# Mutating a minibinder against a helix-turn-helix regulator

The surface that the binder covered ran across neighbouring helices and onto the strands beside them, mixing a small hydrophobic patch with polar and basic side chains. It belonged to the target, an HTH-type transcriptional regulator from Corynebacterium vitaeruminis.

Target sequence: MMETQTTPTNRHPNPATVTDSPLPAAFSFNEQDEALPLQDLLGLFHALDSQIRIHIIDLLSQRDHYVFELVEILGSSQPLVSQHLRVLKNSGLIDSSRVGRQVTYRLAQPEVLPLIATARNILRSINEQRKEV

Starting minibinder, 84 residues: GKSAEELLKEYRDLLKEALAKGREFYDAAAEEMDKIRKKVAKKVKSPEIVRSLYLGEPDDEDFEENVEINIEAVDEAIEEVKKQ

In silico complex, binder last:
Amino acid sequence: MMETQTTPTNRHPNPATVTDSPLPAAFSFNEQDEALPLQDLLGLFHALDSQIRIHIIDLLSQRDHYVFELVEILGSSQPLVSQHLRVLKNSGLIDSSRVGRQVTYRLAQPEVLPLIATARNILRSINEQRKEV
Amino acid sequence: GKSAEELLKEYRDLLKEALAKGREFYDAAAEEMDKIRKKVAKKVKSPEIVRSLYLGEPDDEDFEENVEINIEAVDEAIEEVKKQ
């Protein structure tokens, strides 16, 4: 079921089933809360569709970072790093604050980490099925 | 080539122009500012001076304030380079 948009723009967030579930439904949401628009979910996945953005998430999972640290570690230009930080910030996955003149970034939604881990497990399952052929 | 002081003054001039002309100018100058940052990093050994040029892109909502903070950092970097 498609849900109406009620979420904040920067918030730009998931559900487990029984392994033998007979569930044929393509998709469903919990109706106890306001609907989450599909476009916001797609925006979240778009934010993750980048090697450099996954790397940024990994770095911020370890600690907060200044912009100069991210530029140095990633070996990229500041305009390019800032573009990726903006995409992640607009999705709500990371946040920033000013410390003196410097800007520091932090992982605002640590639940993205088990999401990525689950995606890796799905990939492993797909690869195991291919080997059985 | 240009001295570190000359490069920093050019960088400051771009920031001042961005303050006067706004976000569109800043975005158009971003690559040139990045080239200047890299040239300064080759000429000065002080990590503090180099780091003062990497303050992130200004937010749209606080654009003028963020650019002014950058100009202040560059002014301090210019004074520090003159001591050398």

The structures and binding effects described here, however plausible, were all computed and never measured. Each variant was built on, and compared with, the best design so far, which I call the template. Mutations are always in the binder.

## Asp59→Tyr

By the model's reckoning, the Asp59→Tyr variant was a stronger binder than the starting design, and it became the template. Asp59, in the binder's loop between helices 3 and 4, had formed a salt bridge with target Lys89. Tyrosine instead lay against target Arg86, Lys89 and Tyr105 and hydrogen-bonded to Tyr105. Arginine and lysine have long aliphatic stems, and covering such a surface with a ring was probably worth more than an exposed ion pair.

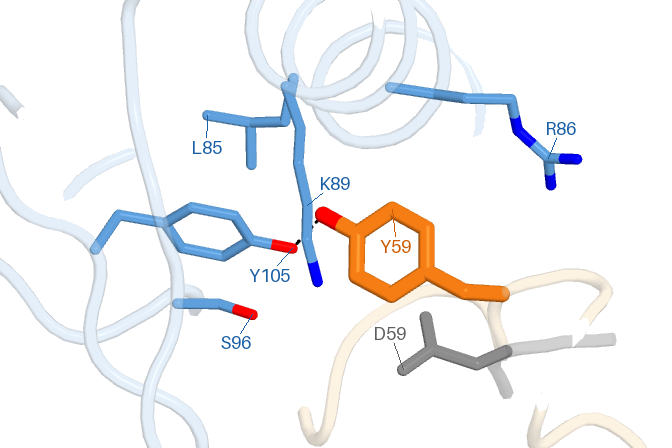
Asp59→Tyr beside target Arg86, Lys89 and Tyr105, with the old side chain gray, the new one orange and target residues blue. Here and below, any dashes link polar atoms that lie close in one sampled model; some don't hold up in repeat predictions, and the text doesn't count them.

## Ala30→Met/Glu57→Asp

Ala30→Met/Glu57→Asp was expected to improve binding, and both mutations were carried forward. Met30, on helix 2, rested on target Pro79 as alanine had, but with more hydrophobic surface to offer. In the loop, the shorter Asp57 gave up glutamate's contacts with target Ser82, kept the salt bridge to target Arg86 and now packed against that arginine. Binder Asp27 also paired with Arg86. Either mutation could have supplied the gain, since neither was tried alone.

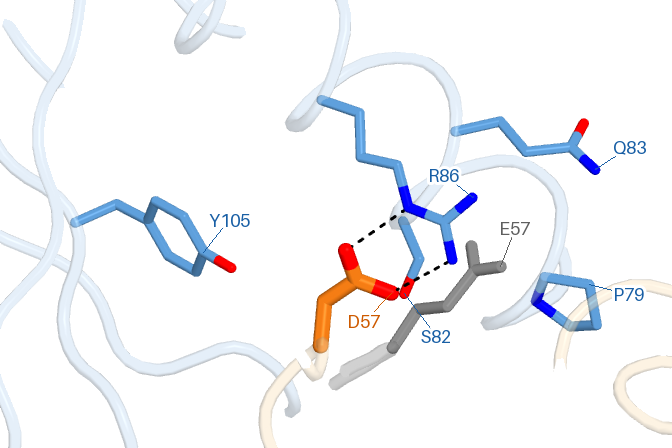
Glu57→Asp with target Ser82, Arg86 and Tyr105.

## Arg23→Glu/Asn70→Thr

What Arg23→Glu/Asn70→Thr did to predicted binding was reduce it sharply. Arg23, on helix 2, had sat near the like-charged target Arg86, and Asn70, on helix 4, had only grazed target Arg98. Neither replacement made a lasting contact. The repulsion went, but so did the salt bridges from binder Asp27 and Asp57 to Arg86. Another acid may have upset that cluster, although the threonine cannot be excluded as the cause.

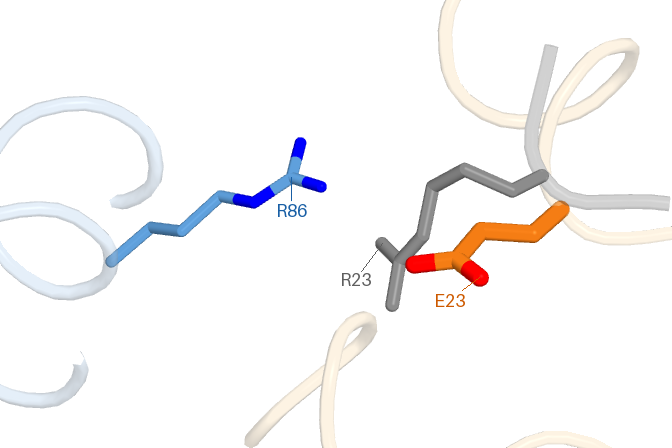
Arg23→Glu and target Arg86.

## Asp57→Arg

The model rated the Asp57→Arg variant a far weaker binder than the template. Aspartate had packed against target Arg86 and paired with its charge. With arginine in the loop, the binder could not be placed reliably, so there were no new contacts to interpret. The simplest inference is that an attraction had become a repulsion, made worse by a much longer side chain.

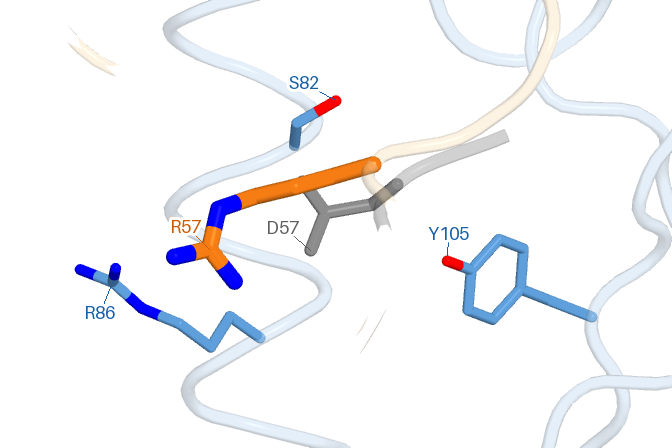
Asp57→Arg with target Ser82, Arg86 and Tyr105.

## Tyr54→Phe

Tyr54→Phe was expected to weaken binding, so tyrosine stayed. From the loop it had covered target Phe68, Val71 and Gln78, whereas phenylalanine kept Phe68 and Gln78 but lost Val71. The backbone of binder Leu55 also lost its hydrogen bond to Gln78. The hydroxyl had no identified hydrogen-bonding partner on the target, so it may have mattered for reach or for seating the ring.

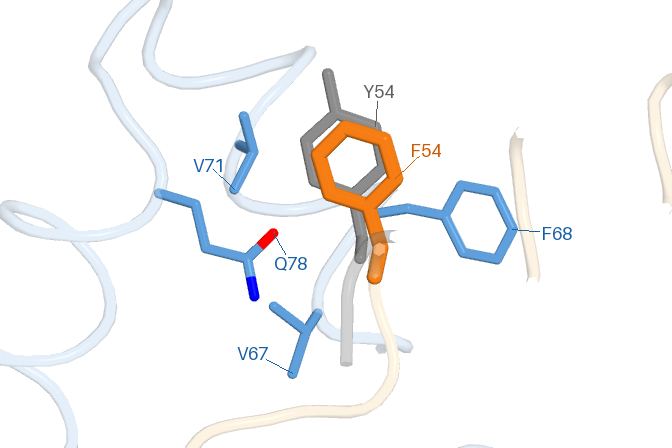
Tyr54→Phe with target Phe68, Val71 and Gln78.

## Glu61→Tyr

The computed effect of Glu61→Tyr was to reduce binding relative to the template. This loop glutamate had only brushed target Lys89, and tyrosine found no steady partner. Binder Tyr59 came away from Lys89, and the backbone bond from binder Leu55 to target Gln78 disappeared. So marginal an original contact explains little, though a negative charge near the lysine may have helped even at a distance.

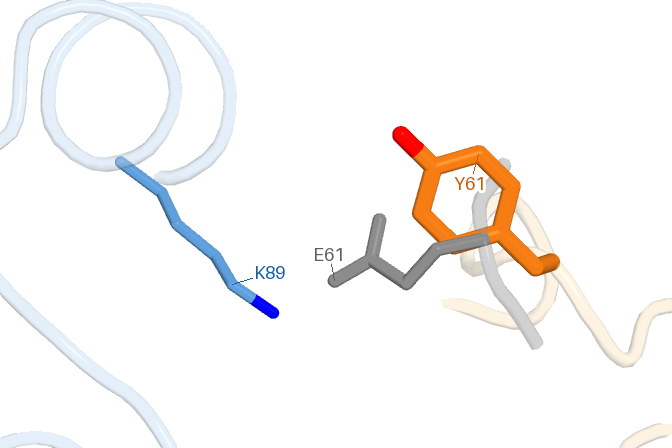
Glu61→Tyr and target Lys89.

## Arg51→Tyr

As modelled, the Arg51→Tyr variant was a much weaker binder than the template. Locally it looked reasonable: arginine, on helix 3, had leaned on target Phe68, and tyrosine kept that contact while adding packing and a hydrogen bond to target Glu72. Farther off, however, binder Tyr59 lost its hold on target Lys89 and Tyr105. I suspect that accommodating the rigid ring cost the loop more than it gained locally.

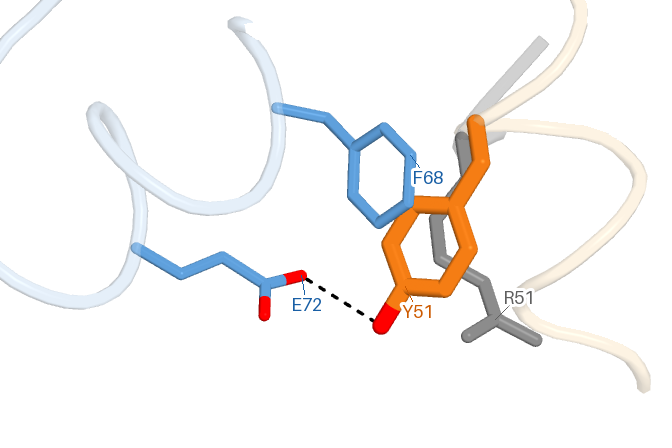
Arg51→Tyr with target Phe68 and Glu72.

## Tyr54→Trp

Tyr54→Trp was predicted to weaken binding and was not kept. The indole retained target Val71 and Gln78 and reached target Val67, Val81 and Ser82, but it left Phe68. The backbone of binder Leu55 switched its hydrogen bond from target Gln78 to target Val103. Of the aromatics tried here, only tyrosine spanned both Phe68 and Val71, which suggests that fit counted for more than ring size.

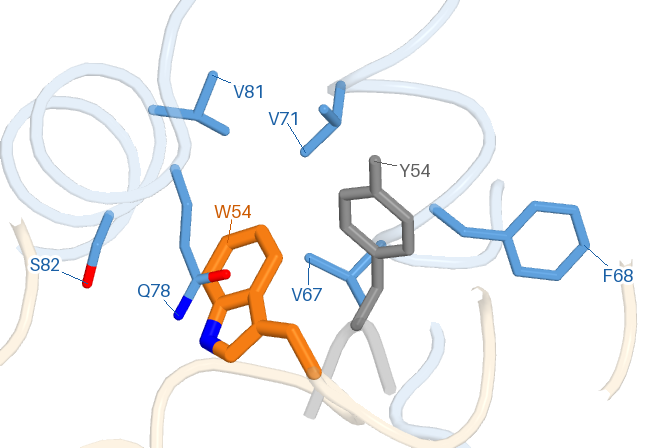
Tyr54→Trp among target Val67, Phe68, Val71, Gln78, Val81 and Ser82.

## Asn66→Trp

What Asn66→Trp did to modelled binding was reduce it severely. Asn66, on helix 4, had hydrogen-bonded to target Arg98. Tryptophan made no stable contact in its place, and the whole binder shifted, separating binder Asp27 from target Arg86 and binder Tyr54 from target Val71. A small amide can accept a hydrogen bond from arginine, whereas the indole lacked that oxygen and was probably too bulky for the original arrangement.

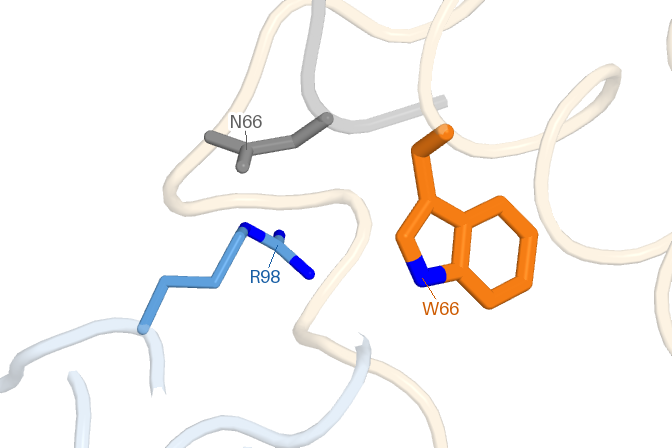
Asn66→Trp and target Arg98.

## Glu76→Gln

By the model's reckoning, the Glu76→Gln variant was about as good a binder as the template, which stayed unchanged. Glutamate, on helix 4, had packed against target Arg101 and formed a salt bridge with it, and glutamine substituted a hydrogen bond. A neutral polar partner apparently served about as well as a charged one, although small rearrangements along binder helix 2 may have compensated too.

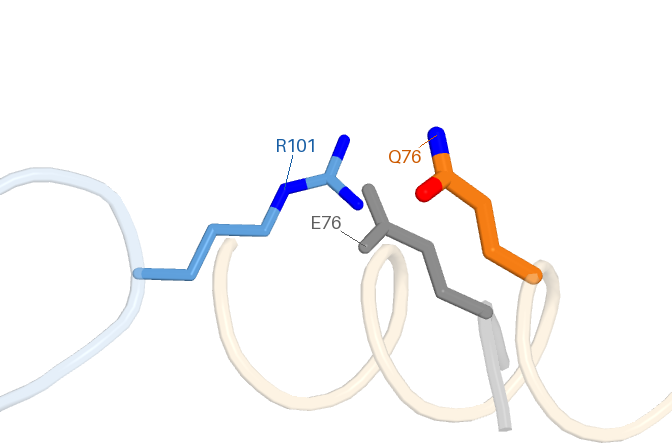
Glu76→Gln and target Arg101.

## Tyr59→Trp

Tyr59→Trp was expected to improve binding, and this variant became the template. Tyrosine had touched target Arg86, Lys89 and Tyr105, while tryptophan kept only the packing against Arg86, so its own contacts do not account for the gain. A broad indole may suit an arginine especially well. Binder helix 2 also settled differently, with Met30 reaching target Gln78 and Ser82, and Asp34 hydrogen-bonding to the backbone of target Gln78.

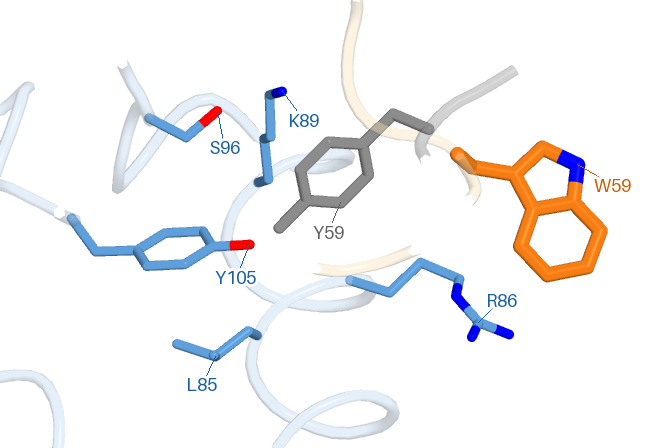
Tyr59→Trp with target Arg86, Lys89 and Tyr105.

## Glu76→Gly

The predicted effect of Glu76→Gly was to reduce binding. The salt bridge to target Arg101 vanished and, unlike glutamine, glycine offered nothing in exchange. The binder's loop also lost polar contacts with target Ser82, Lys89 and Tyr105. Leaving Arg101 without this partner is a likely cause, and glycine's tendency to destabilize helices may have added to it.

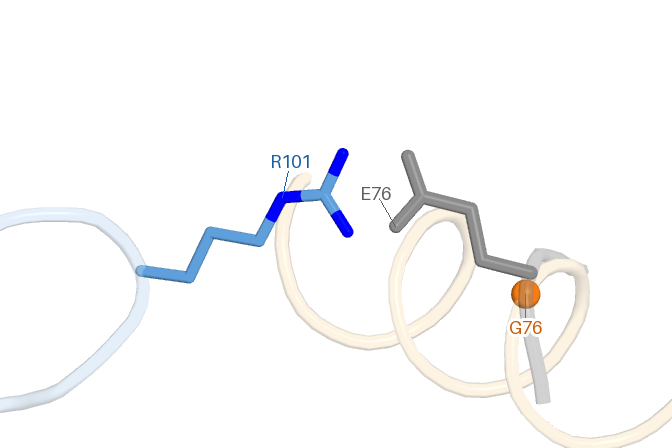
Glu76→Gly and target Arg101.

## Ala73→Asn

The model judged the Ala73→Asn variant a stronger binder than the template, which it replaced. Alanine, on helix 4, had scarcely reached target Arg101. Asparagine packed against it and hydrogen-bonded to both its side chain and its backbone, while binder Asp60 gained a hydrogen bond to target Ser96. Arg101 sat in a target loop, already paired with binder Glu72 and Glu76, and engaging its main chain plausibly located it better than those flexible salt bridges could alone.

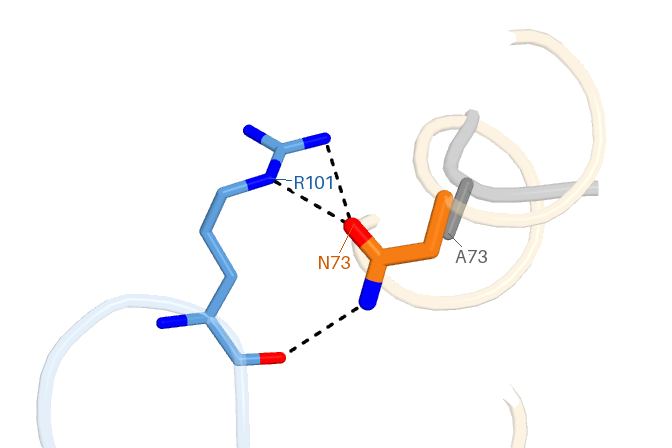
Ala73→Asn and target Arg101.

## Arg37→Phe/Asp60→Gly

Arg37→Phe/Asp60→Gly was expected to weaken binding greatly. Arg37, on helix 2, had hydrogen-bonded to target Gln78, which phenylalanine hardly touched. Asp60, in the loop, had formed a salt bridge with target Lys89 and hydrogen bonds with target Ser96 and Tyr105, and glycine kept none of them. The loop's loss looked the more extensive, but the damage cannot be divided between mutations made together.

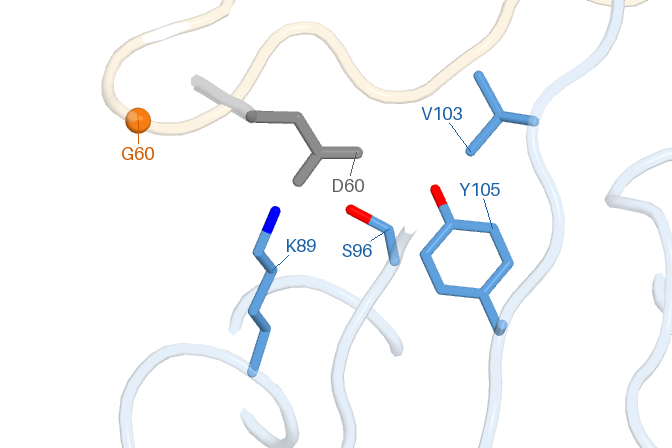
Asp60→Gly with target Lys89, Ser96 and Tyr105.

## Tyr26→Phe/Asp57→Lys

What Tyr26→Phe/Asp57→Lys did to computed binding was reduce it drastically. Tyr26, on helix 2, had made only glancing contact with target Gln78. Asp57 had been heavily engaged, pairing with target Arg86 and hydrogen-bonding to target Ser82 and, through its backbone, to target Tyr105. No trustworthy arrangement of the new complex emerged. Because Asp57→Arg alone had behaved the same way, charge reversal was the likelier culprit, though Phe26 may have contributed.

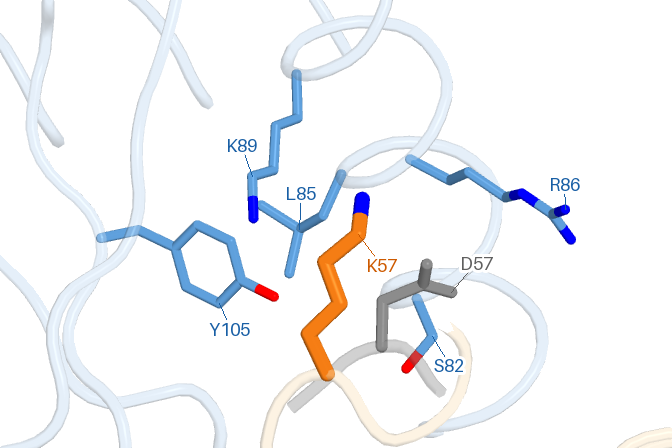
Asp57→Lys with target Ser82, Arg86 and Tyr105.

## Trp59→Asp

As modelled, the Trp59→Asp variant was a far weaker binder than the template. Restoring the starting residue recovered the salt bridge to target Lys89 but took the ring off target Arg86. Binder Met30 and Asp34 also lost contacts with target Gln78, and binder Asp57 lost its hydrogen bond to target Ser82. This supported the idea that an aromatic here both covered the arginine and helped seat the rest of the interface.

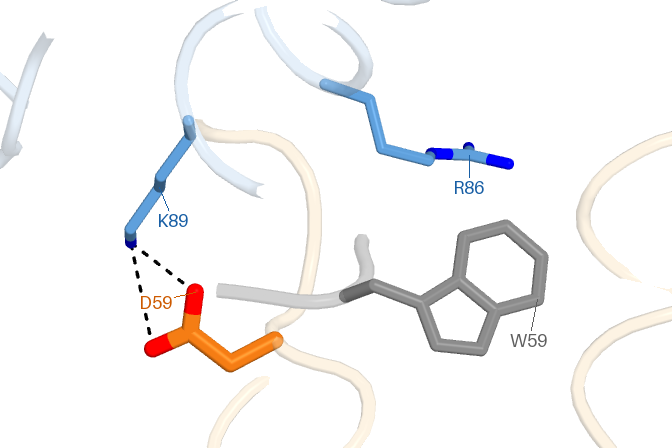
Trp59→Asp with target Arg86 and Lys89.

## Glu65→Asp

Glu65→Asp was predicted to leave binding essentially as it was, and the template kept glutamate. Glu65, on helix 4, had lain against target Arg98 and formed a salt bridge with it, whereas the shorter aspartate only just reached that residue. The ion pair apparently contributed little, perhaps because water competed for it or because binder Asn66 already engaged the same arginine.

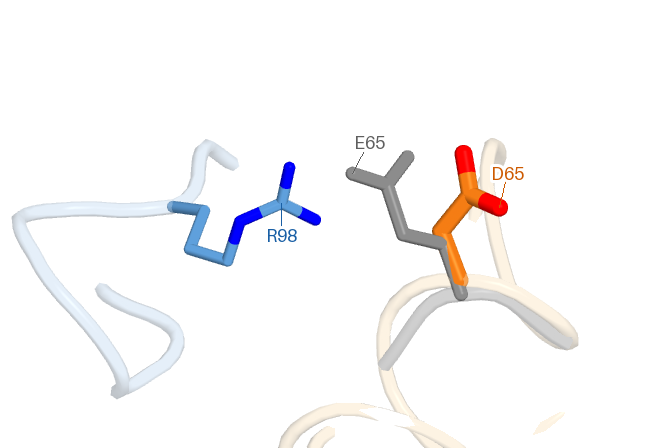
Glu65→Asp and target Arg98.

## Ala30→Met/Glu57→Asp/Asp59→Trp/Ala73→Asn

The best design overall was the template established by Ala73→Asn, which differed from the start by Ala30→Met/Glu57→Asp/Asp59→Trp/Ala73→Asn. It was predicted to bind far better than the starting design, and its interface was modelled with confidence.

Final sequence: GKSAEELLKEYRDLLKEALAKGREFYDAAMEEMDKIRKKVAKKVKSPEIVRSLYLGDPWDEDFEENVEINIENVDEAIEEVKKQ

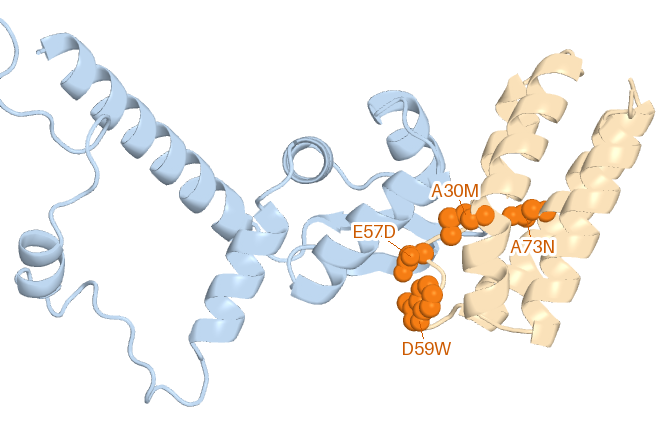
The whole final complex, with the target pale blue, the binder pale orange and the side chains that differ from the start as orange spheres.

What the predictions favored against this target was, above all, a binder loop combining aromatic and acidic side chains. They preferred tyrosine at 54 across target Phe68 and Val71, an acid at 57 facing target Arg86, and an aromatic at 59, with tryptophan the best tried, against that same arginine. Binder Asp60 and Glu61 complemented target Lys89, although Asp60 was never tested alone.

On binder helix 4, the predictions favored hydrogen-bond acceptors for the target's arginines: Asn66 for target Arg98, and Asn73 with glutamate or glutamine at 76 for target Arg101. Position 65 tolerated either acid. Helix 3 did better with arginine than tyrosine at 51, beside target Phe68. On helix 2, Met30, Asp34 and Arg37 covered the region of target Gln78 and Pro79, though their separate contributions remained untested.

The changes to avoid, by these predictions, were a positive charge at binder position 57, a return to aspartate at 59, a different ring at 54, bulky aromatics in place of the polar residues at 51, 61 and 66, and glycine where a side chain had been holding a charged residue of the target.